# Designing a minibinder against bacterial methionine--tRNA ligase

How can a small helical protein grip a surface where greasy leucines and methionines lie among positively charged lysines and exposed backbone? It must cover the hydrocarbon while giving the polar groups suitable partners. That is the problem posed by this site on bacterial methionine--tRNA ligase, the enzyme that attaches methionine to its tRNA.

Target sequence: MSNDLPKQAETRSAAETLSPSVDSSEIVNAGTPAIQAAAQQADEQIDIELFGRVKLRVGQIESAEKIEKSKKLLKLQVNLGPTYGKRQILAGISQFYQPEELVGRKIVVVANLKPAKLMGEESQGMLLAASNQDLSVLNLVDPGQDLEVGSEVR

Starting binder, 75 residues: QSVRETVRRLRAIVPVFRAELEELERIKPGDPRIEEASRLLIELEYYVILYDEDMREYVRSVIREFRRVIEELRQ

Predicted starting complex, target first:
Amino acid sequence: MSNDLPKQAETRSAAETLSPSVDSSEIVNAGTPAIQAAAQQADEQIDIELFGRVKLRVGQIESAEKIEKSKKLLKLQVNLGPTYGKRQILAGISQFYQPEELVGRKIVVVANLKPAKLMGEESQGMLLAASNQDLSVLNLVDPGQDLEVGSEVR
Amino acid sequence: QSVRETVRRLRAIVPVFRAELEELERIKPGDPRIEEASRLLIELEYYVILYDEDMREYVRSVIREFRRVIEELRQ
Repeated sequence: MSNDLPKQAETRSAAETLSPSVDSSEIVNAGTPAIQAAAQQADEQIDIELFGRVKLRVGQIESAEKIEKSKKLLKLQVNLGPTYGKRQILAGISQFYQPEELVGRKIVVVANLKPAKLMGEESQGMLLAASNQDLSVLNLVDPGQDLEVGSEVR
Repeated sequence: QSVRETVRRLRAIVPVFRAELEELERIKPGDPRIEEASRLLIELEYYVILYDEDMREYVRSVIREFRRVIEELRQ
């Protein structure tokens, strides 16, 4: 209903390389060169300035529970200290950790992510975990228990 | 399709969707559908990291909705 710019003659966008009649599976498929090229790109180096914009903090899990719709996601309430406060964070660790063993644990959290709803649940950050390639082993990155909640991770 | 293959496809489509949204934002700044599409794109970006099989229907729904919103913005 926002017709303020109806004559924006259907601005030719990056998507003009895609047929308007192509359904979503075809656009995701190899028939779209830009999508195909992006999917095959190797990891690029980044500048230290970009890394510095990622704000990592020590968080402490205050509660954890399973999400009925998901076998993989846990819903965590995490204290990130005075600057970032308490947050709900969804994490794909349910197969490796029971909720009760997580309470009180200190973790490393990306604190400045834009929030999103995932499977209908709010997530306001992302914890760091390490895993092997076939996902048979996963460990939360552990900042140690001696640091105050909200401490910087660099 | 495998989780790895789906993640690769998601990783490929997100930049394309971002470019489309950025262009429409320049053309129709302040249209509430820009914000709606932005939230959907952010959700997809999270799924690139978190995706697993039980999210398949959610991911398909978000892609479909993003495309619907983009199409409406283009009219």

All structures and binding outcomes described here are computational predictions, not measurements.

The starting binder touches the target through its second and third helices and the loop between them. Each round tests substitutions in the parent, the best design so far.

## Round 1

Q: What does P15->F do?

A: The calculation favors it, and F15 enters the parent. Proline in the binder's first helix has no lasting contact, whereas phenylalanine rests on target A37, A38 and Q41. The binder shifts, bringing its R8 and A12 against target I35 and A34. A ring probably suits the flat surface that alanines offer, and removing proline may also steady the helix.

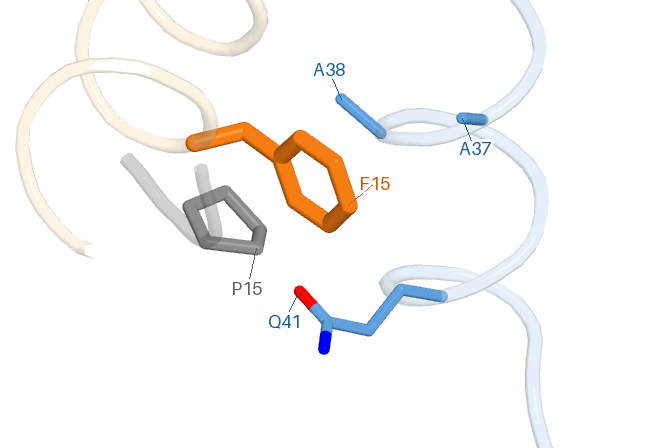
P15->F beside target A37, A38 and Q41, with the old side chain gray, the new one orange and target residues blue. Here and below, any dashes link polar atoms that lie close in one sampled model; the text follows the consensus of the predictions, so the two can differ.

## Round 2

Q: How does E23->R fare?

A: It is predicted to be harmless, with no gain, so the parent stays. Although the pose moves, neither side chain holds on to the target from this first-helix position, which may explain why charge reversal matters little.

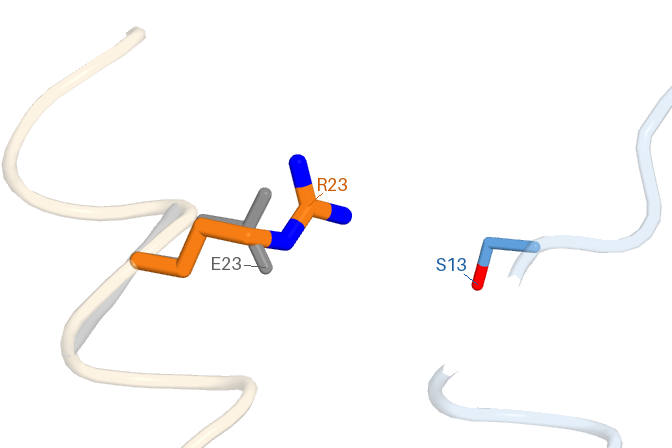
E23->R near target S13, with the old binder overlaid on the new pose.

## Round 3

Q: What comes of A19->P?

A: The calculation is indifferent, and the parent is retained. Neither residue engages the target from the first helix, and binder I42 loses touch with target K114 at no evident cost.

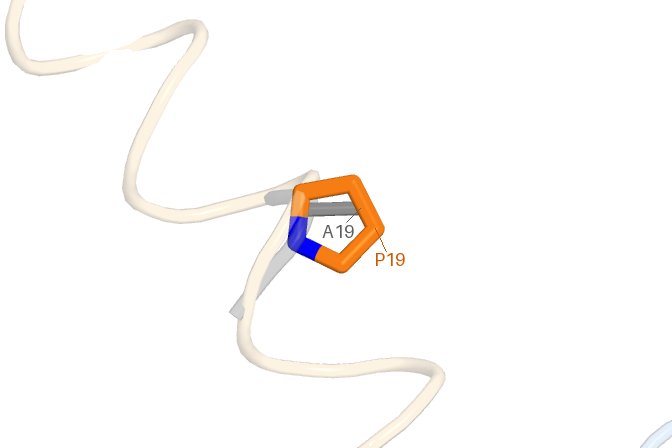
A19->P, with the old binder overlaid on the new pose and no target residue near enough to draw.

## Round 4

Q: What about I42->D, D54->Q and R67->H together?

A: The set is strongly disfavored by the calculation. In the second helix, aspartate nearly abandons the contact I42 makes with target K114. In the third, Q54 keeps a hydrogen bond to the backbone of target K71 but loses the one to S70, while position 67 stays unengaged. Either loss could contribute.

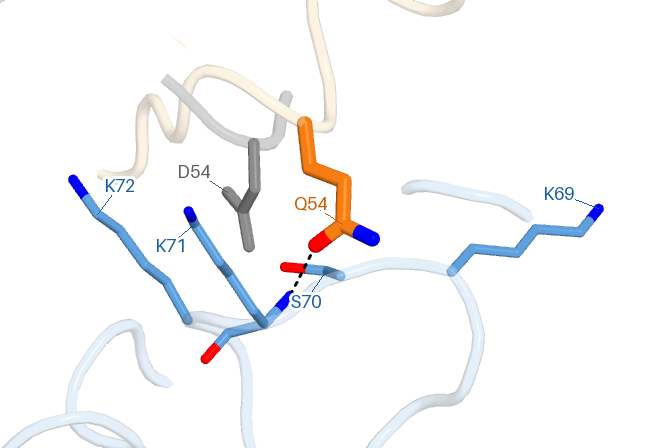
D54->Q with target K69, S70, K71 and K72.

## Round 5

Q: What is the effect of D52->R?

A: It is predicted to be harmless but no better, and is not kept. This loop residue gives up its salt bridge to target K72, yet arginine lies against K72 and L135 and hydrogen-bonds to target Q95 and the G92 backbone. Binder E53 takes over the salt bridge, plausibly compensating.

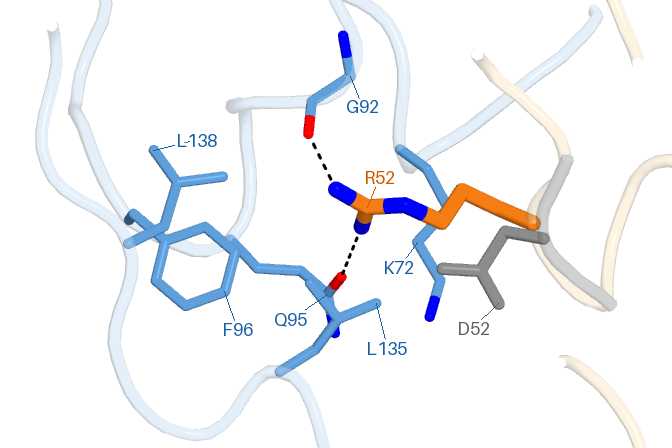
D52->R with target K72, G92, Q95 and L135.

## Round 6

Q: How do Y46->Q, D52->P and R74->K perform?

A: Together they are predicted to be very harmful. Y46, in the second helix, lies against target L113, A116, L118 and M126 and hydrogen-bonds to the K114 backbone; glutamine retains only A116 and L118. P52 trades the salt bridge for contact with target M119, and position 74 remains unengaged. Since binder E53 again pairs with target K72, the missing ring is the likelier cause, though it is not tested alone.

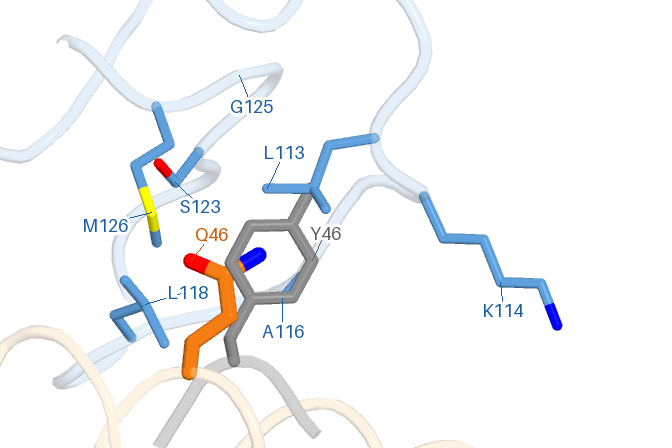
Y46->Q with target L113, K114, A116, L118 and M126.

## Round 7

Q: What happens with D54->G?

A: The calculation strongly disfavors it. Aspartate hydrogen-bonds to target S70 and the K71 backbone, whereas glycine only grazes K72. First-helix contacts with target A34 and I35 also go, suggesting that this polar anchor helps position the whole binder.

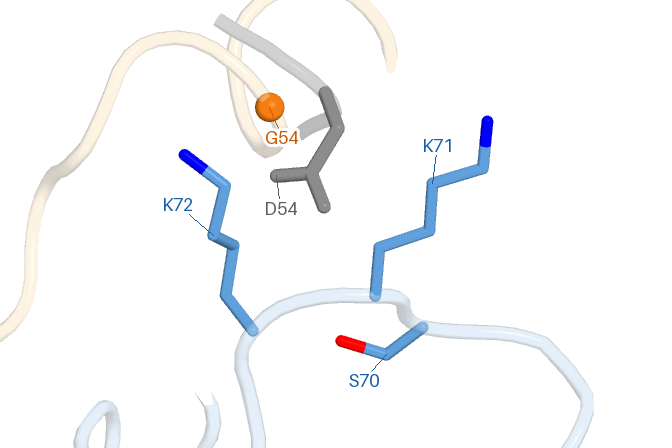
D54->G with target S70, K71 and K72.

## Round 8

Q: And R4->Y, L50->F and D52->G?

A: This combination is predicted to be very harmful. Y4 drops arginine's contact with target Q133, F50 moves from target M126 to L73 and L118, and G52 forfeits the salt bridge to target K72. The bulkier ring may unseat the second helix, but the effects cannot be separated.

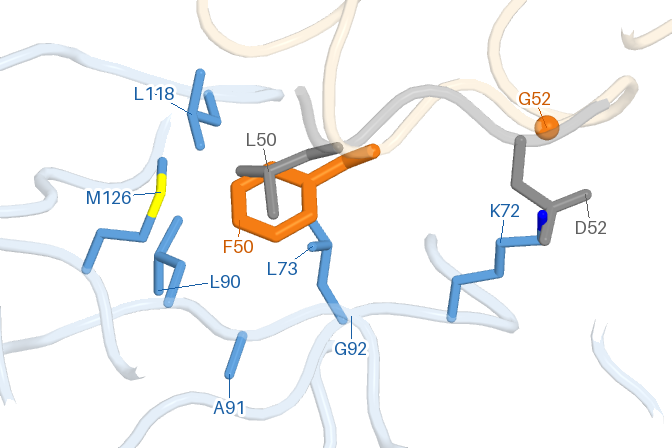
L50->F and D52->G with target K72, L73, L118 and M126.

## Round 9

Q: What follows from E20->D, E43->H, Y46->F and R67->N?

A: They are heavily disfavored by the calculation, which finds no reliable binding arrangement. In the parent, E43 touches target K117 and Y46 hydrogen-bonds to the K114 backbone, while E20 and R67 lack steady contacts. Losing the tyrosine hydroxyl could matter, but the new contacts are too uncertain to interpret.

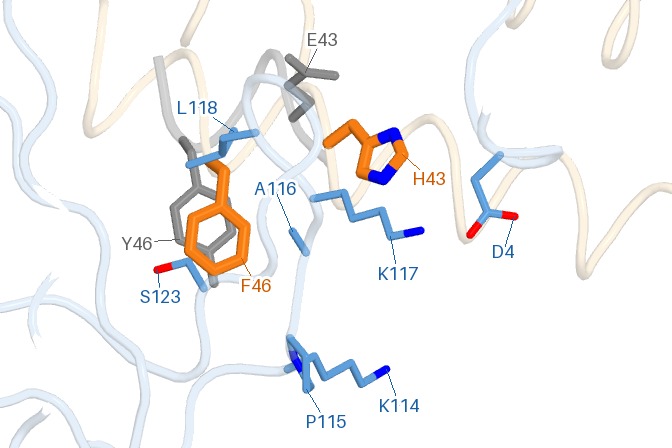
Y46->F and E43->H with target K114, A116, K117 and L118.

## Round 10

Q: How does F15->Y compare?

A: The calculation sees little difference, so phenylalanine stays. Tyrosine covers the same target residues, A37, A38 and Q41, suggesting that the ring does the work and the hydroxyl adds little.

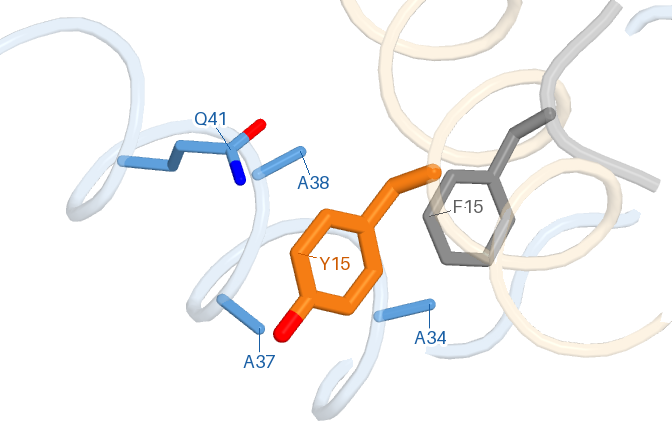
F15->Y with target A34, A37, A38 and Q41.

## Round 11

Q: Where do E20->F, Y46->L, R64->I and E71->P lead?

A: Their predicted effect is very harmful. F20 gains target L18, but L46 keeps only L118 from tyrosine's broad footprint and loses the backbone hydrogen bond. Positions 64 and 71 remain unengaged. Leucine may lack the necessary reach, and proline could also disturb the third helix.

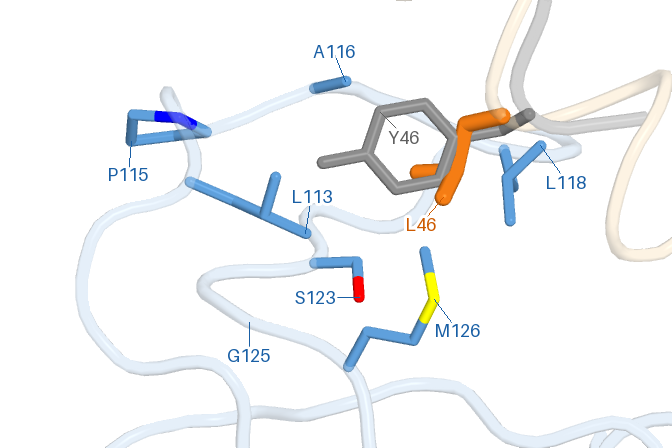
Y46->L with target L113, A116, L118 and M126.

## Round 12

Q: What of V16->Y, E43->L and R67->K?

A: The calculation strongly disfavors the trio. V16 only brushes target A34, while Y16 bonds to its backbone and also touches I35 and A38. L43 moves from target K117 to L118, and K67 finds target P20. Yet binder R8, A12 and F15 each lose a contact, so the added ring may disrupt the existing fit.

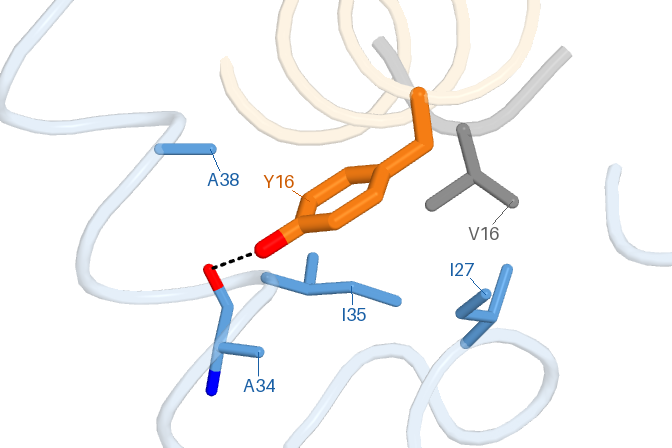
V16->Y with target I27, A34, I35 and A38.

## Round 13

Q: What do E23->R, D54->E and Y58->E do together?

A: They are predicted to be helpful, and all enter the parent. E54 keeps the hydrogen bonds to target S70 and the K71 backbone, adds one to the K72 backbone, and lies along that stretch. E58 still touches target M119 but loses tyrosine's bond to the G120 backbone. R23, neutral alone earlier, has no steady contact. Glutamate's longer reach at 54 is a plausible explanation, although it is not isolated.

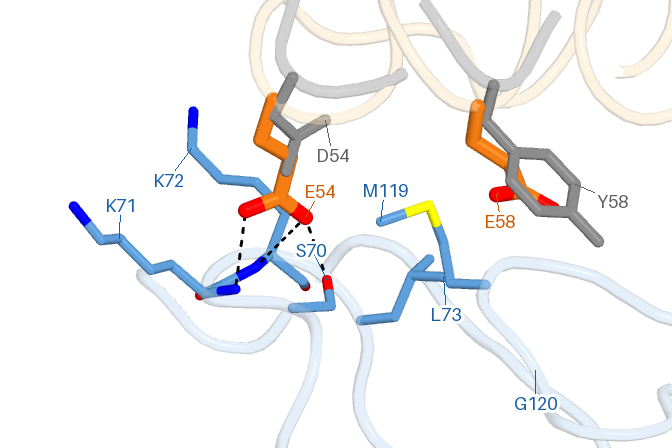
D54->E and Y58->E with target S70, K71, K72, M119 and G120.

## Round 14

Q: How do R18->E, E20->Y, L50->A and E54->L fare?

A: The set is strongly disfavored by the calculation, and no dependable pose emerges. In the parent, R18 and E20 have little or no target contact. Alanine offers less surface than L50 for covering target M126, and leucine cannot reproduce the hydrogen bonds of E54, making these substitutions the natural suspects.

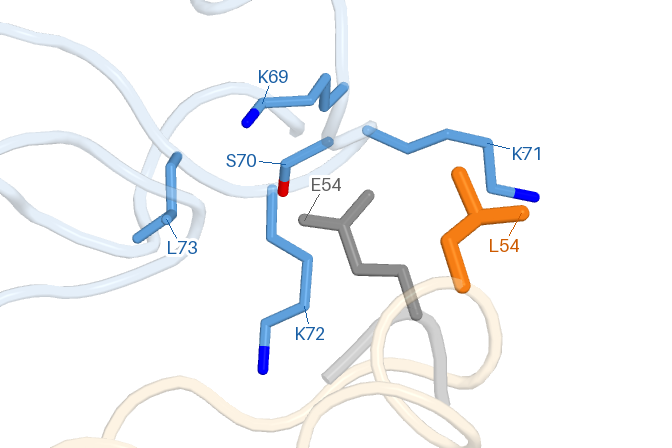
E54->L with target S70, K71 and K72.

## Round 15

Q: What about F15->W, Y47->W, L50->N and E54->L?

A: Great harm is predicted. W15 leaves target A37, A38 and Q41 for R12. W47 touches target L73 and L118 but lacks tyrosine's bond to the M119 backbone. N50 scarcely reaches target M126, and L54 touches K72 without hydrogen bonding. With so much altered, no single cause stands out.

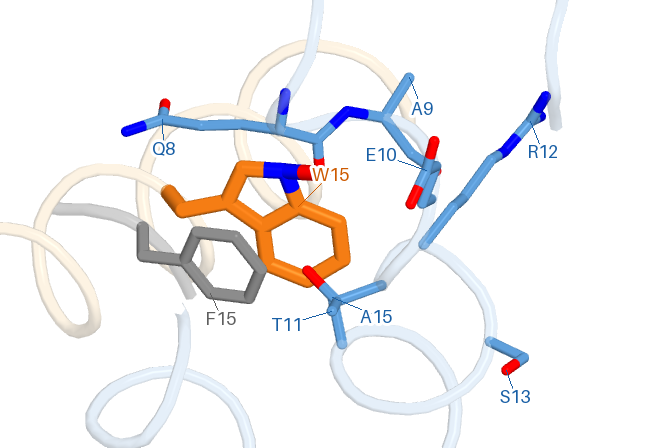
F15->W with target T11, R12, S13 and A15.

## Round 16

Q: What does Y47->S do?

A: It is predicted to be harmful. Tyrosine covers target L118 and M119 and bonds to the M119 backbone, while serine only grazes L118. Binder E58 picks up a bond to that backbone, but E54 loses its bonds to target S70 and K72. Serine seems too small to support the same pose.

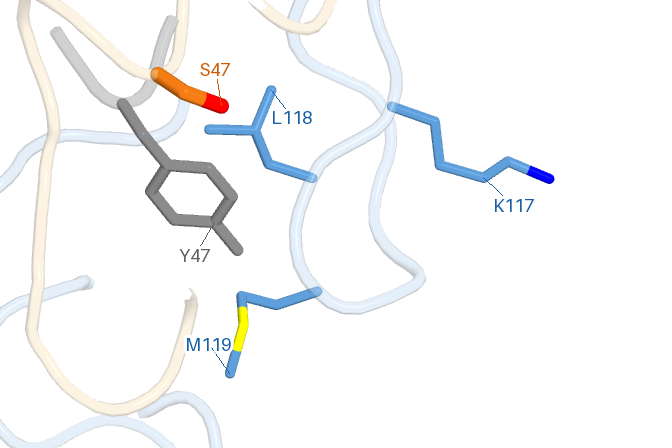
Y47->S with target K117, L118 and M119.

## Round 17

Q: What results from R18->A, A19->P, I34->V and E43->R?

A: The calculation favors them, and all are carried into the parent. Where E43 simply rests on target K117, arginine hydrogen-bonds to its backbone, presumably at the carbonyl. A18 and P19 shed contacts with target Q41 and A15, and V34 remains unengaged. As the pose shifts, binder I13 meets target I27, and binder V16 exchanges target L18 for V22 and E26. Both the new bond and the repositioning may contribute.

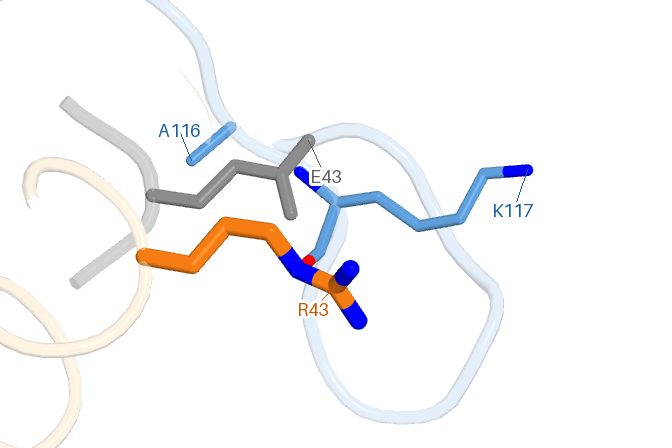
E43->R with target A116 and K117.

## Round 18

Q: What is the effect of E54->R?

A: The calculation strongly disfavors it, and glutamate stays. Arginine still touches target S70 and K71 but makes none of glutamate's hydrogen bonds. It is probably mismatched to backbone NH groups seeking an acceptor, and it brings positive charge close to lysines.

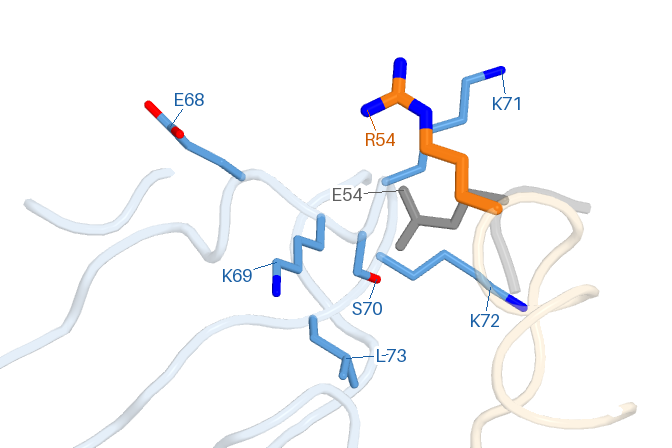
E54->R with target K69, S70, K71 and K72.

## What this target wants

The best design comes from round 17, carrying the substitutions of rounds 1, 13 and 17. The calculation favors it greatly over the start and models its interface with confidence.

Final binder: QSVRETVRRLRAIVFVFAPELERLERIKPGDPRVEEASRLLIRLEYYVILYDEEMREEVRSVIREFRRVIEELRQ

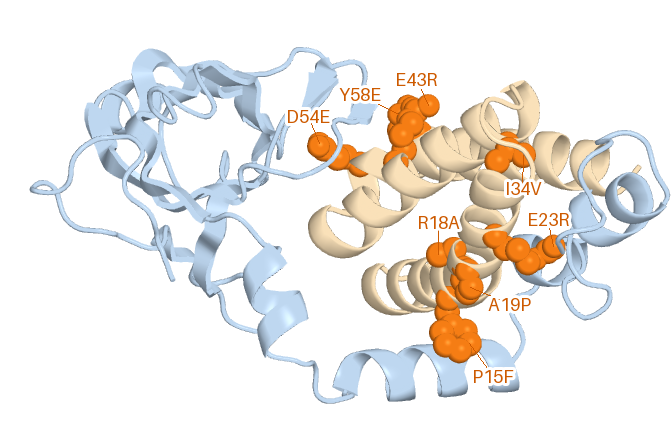
The final complex, with the target pale blue, the binder pale orange and side chains that differ from the start as orange spheres.

The predictions favor an acidic hydrogen-bond acceptor at binder position 54, facing target S70 to K72. Glycine or arginine there is very harmful in the calculation, even alone. Position 52 is more tolerant, accepting aspartate or arginine, with a salt bridge to target K72 present either way.

Along target L113 to M126, the favored designs keep binder Y46 and Y47, which combine broad rings with backbone hydrogen bonds, and L50 against target M126. Shrinking Y47 to serine is disfavored. Replacing Y46 or L50 also looks risky, though that evidence, like the support for R43, comes only from combined substitutions.

On the first helix, the predictions favor phenylalanine or tyrosine at 15, against target A37, A38 and Q41. In the final model, binder I13, V16 and F17 extend the nonpolar surface toward target V22 and I27. Adding bulk is best avoided when it displaces these or other established contacts.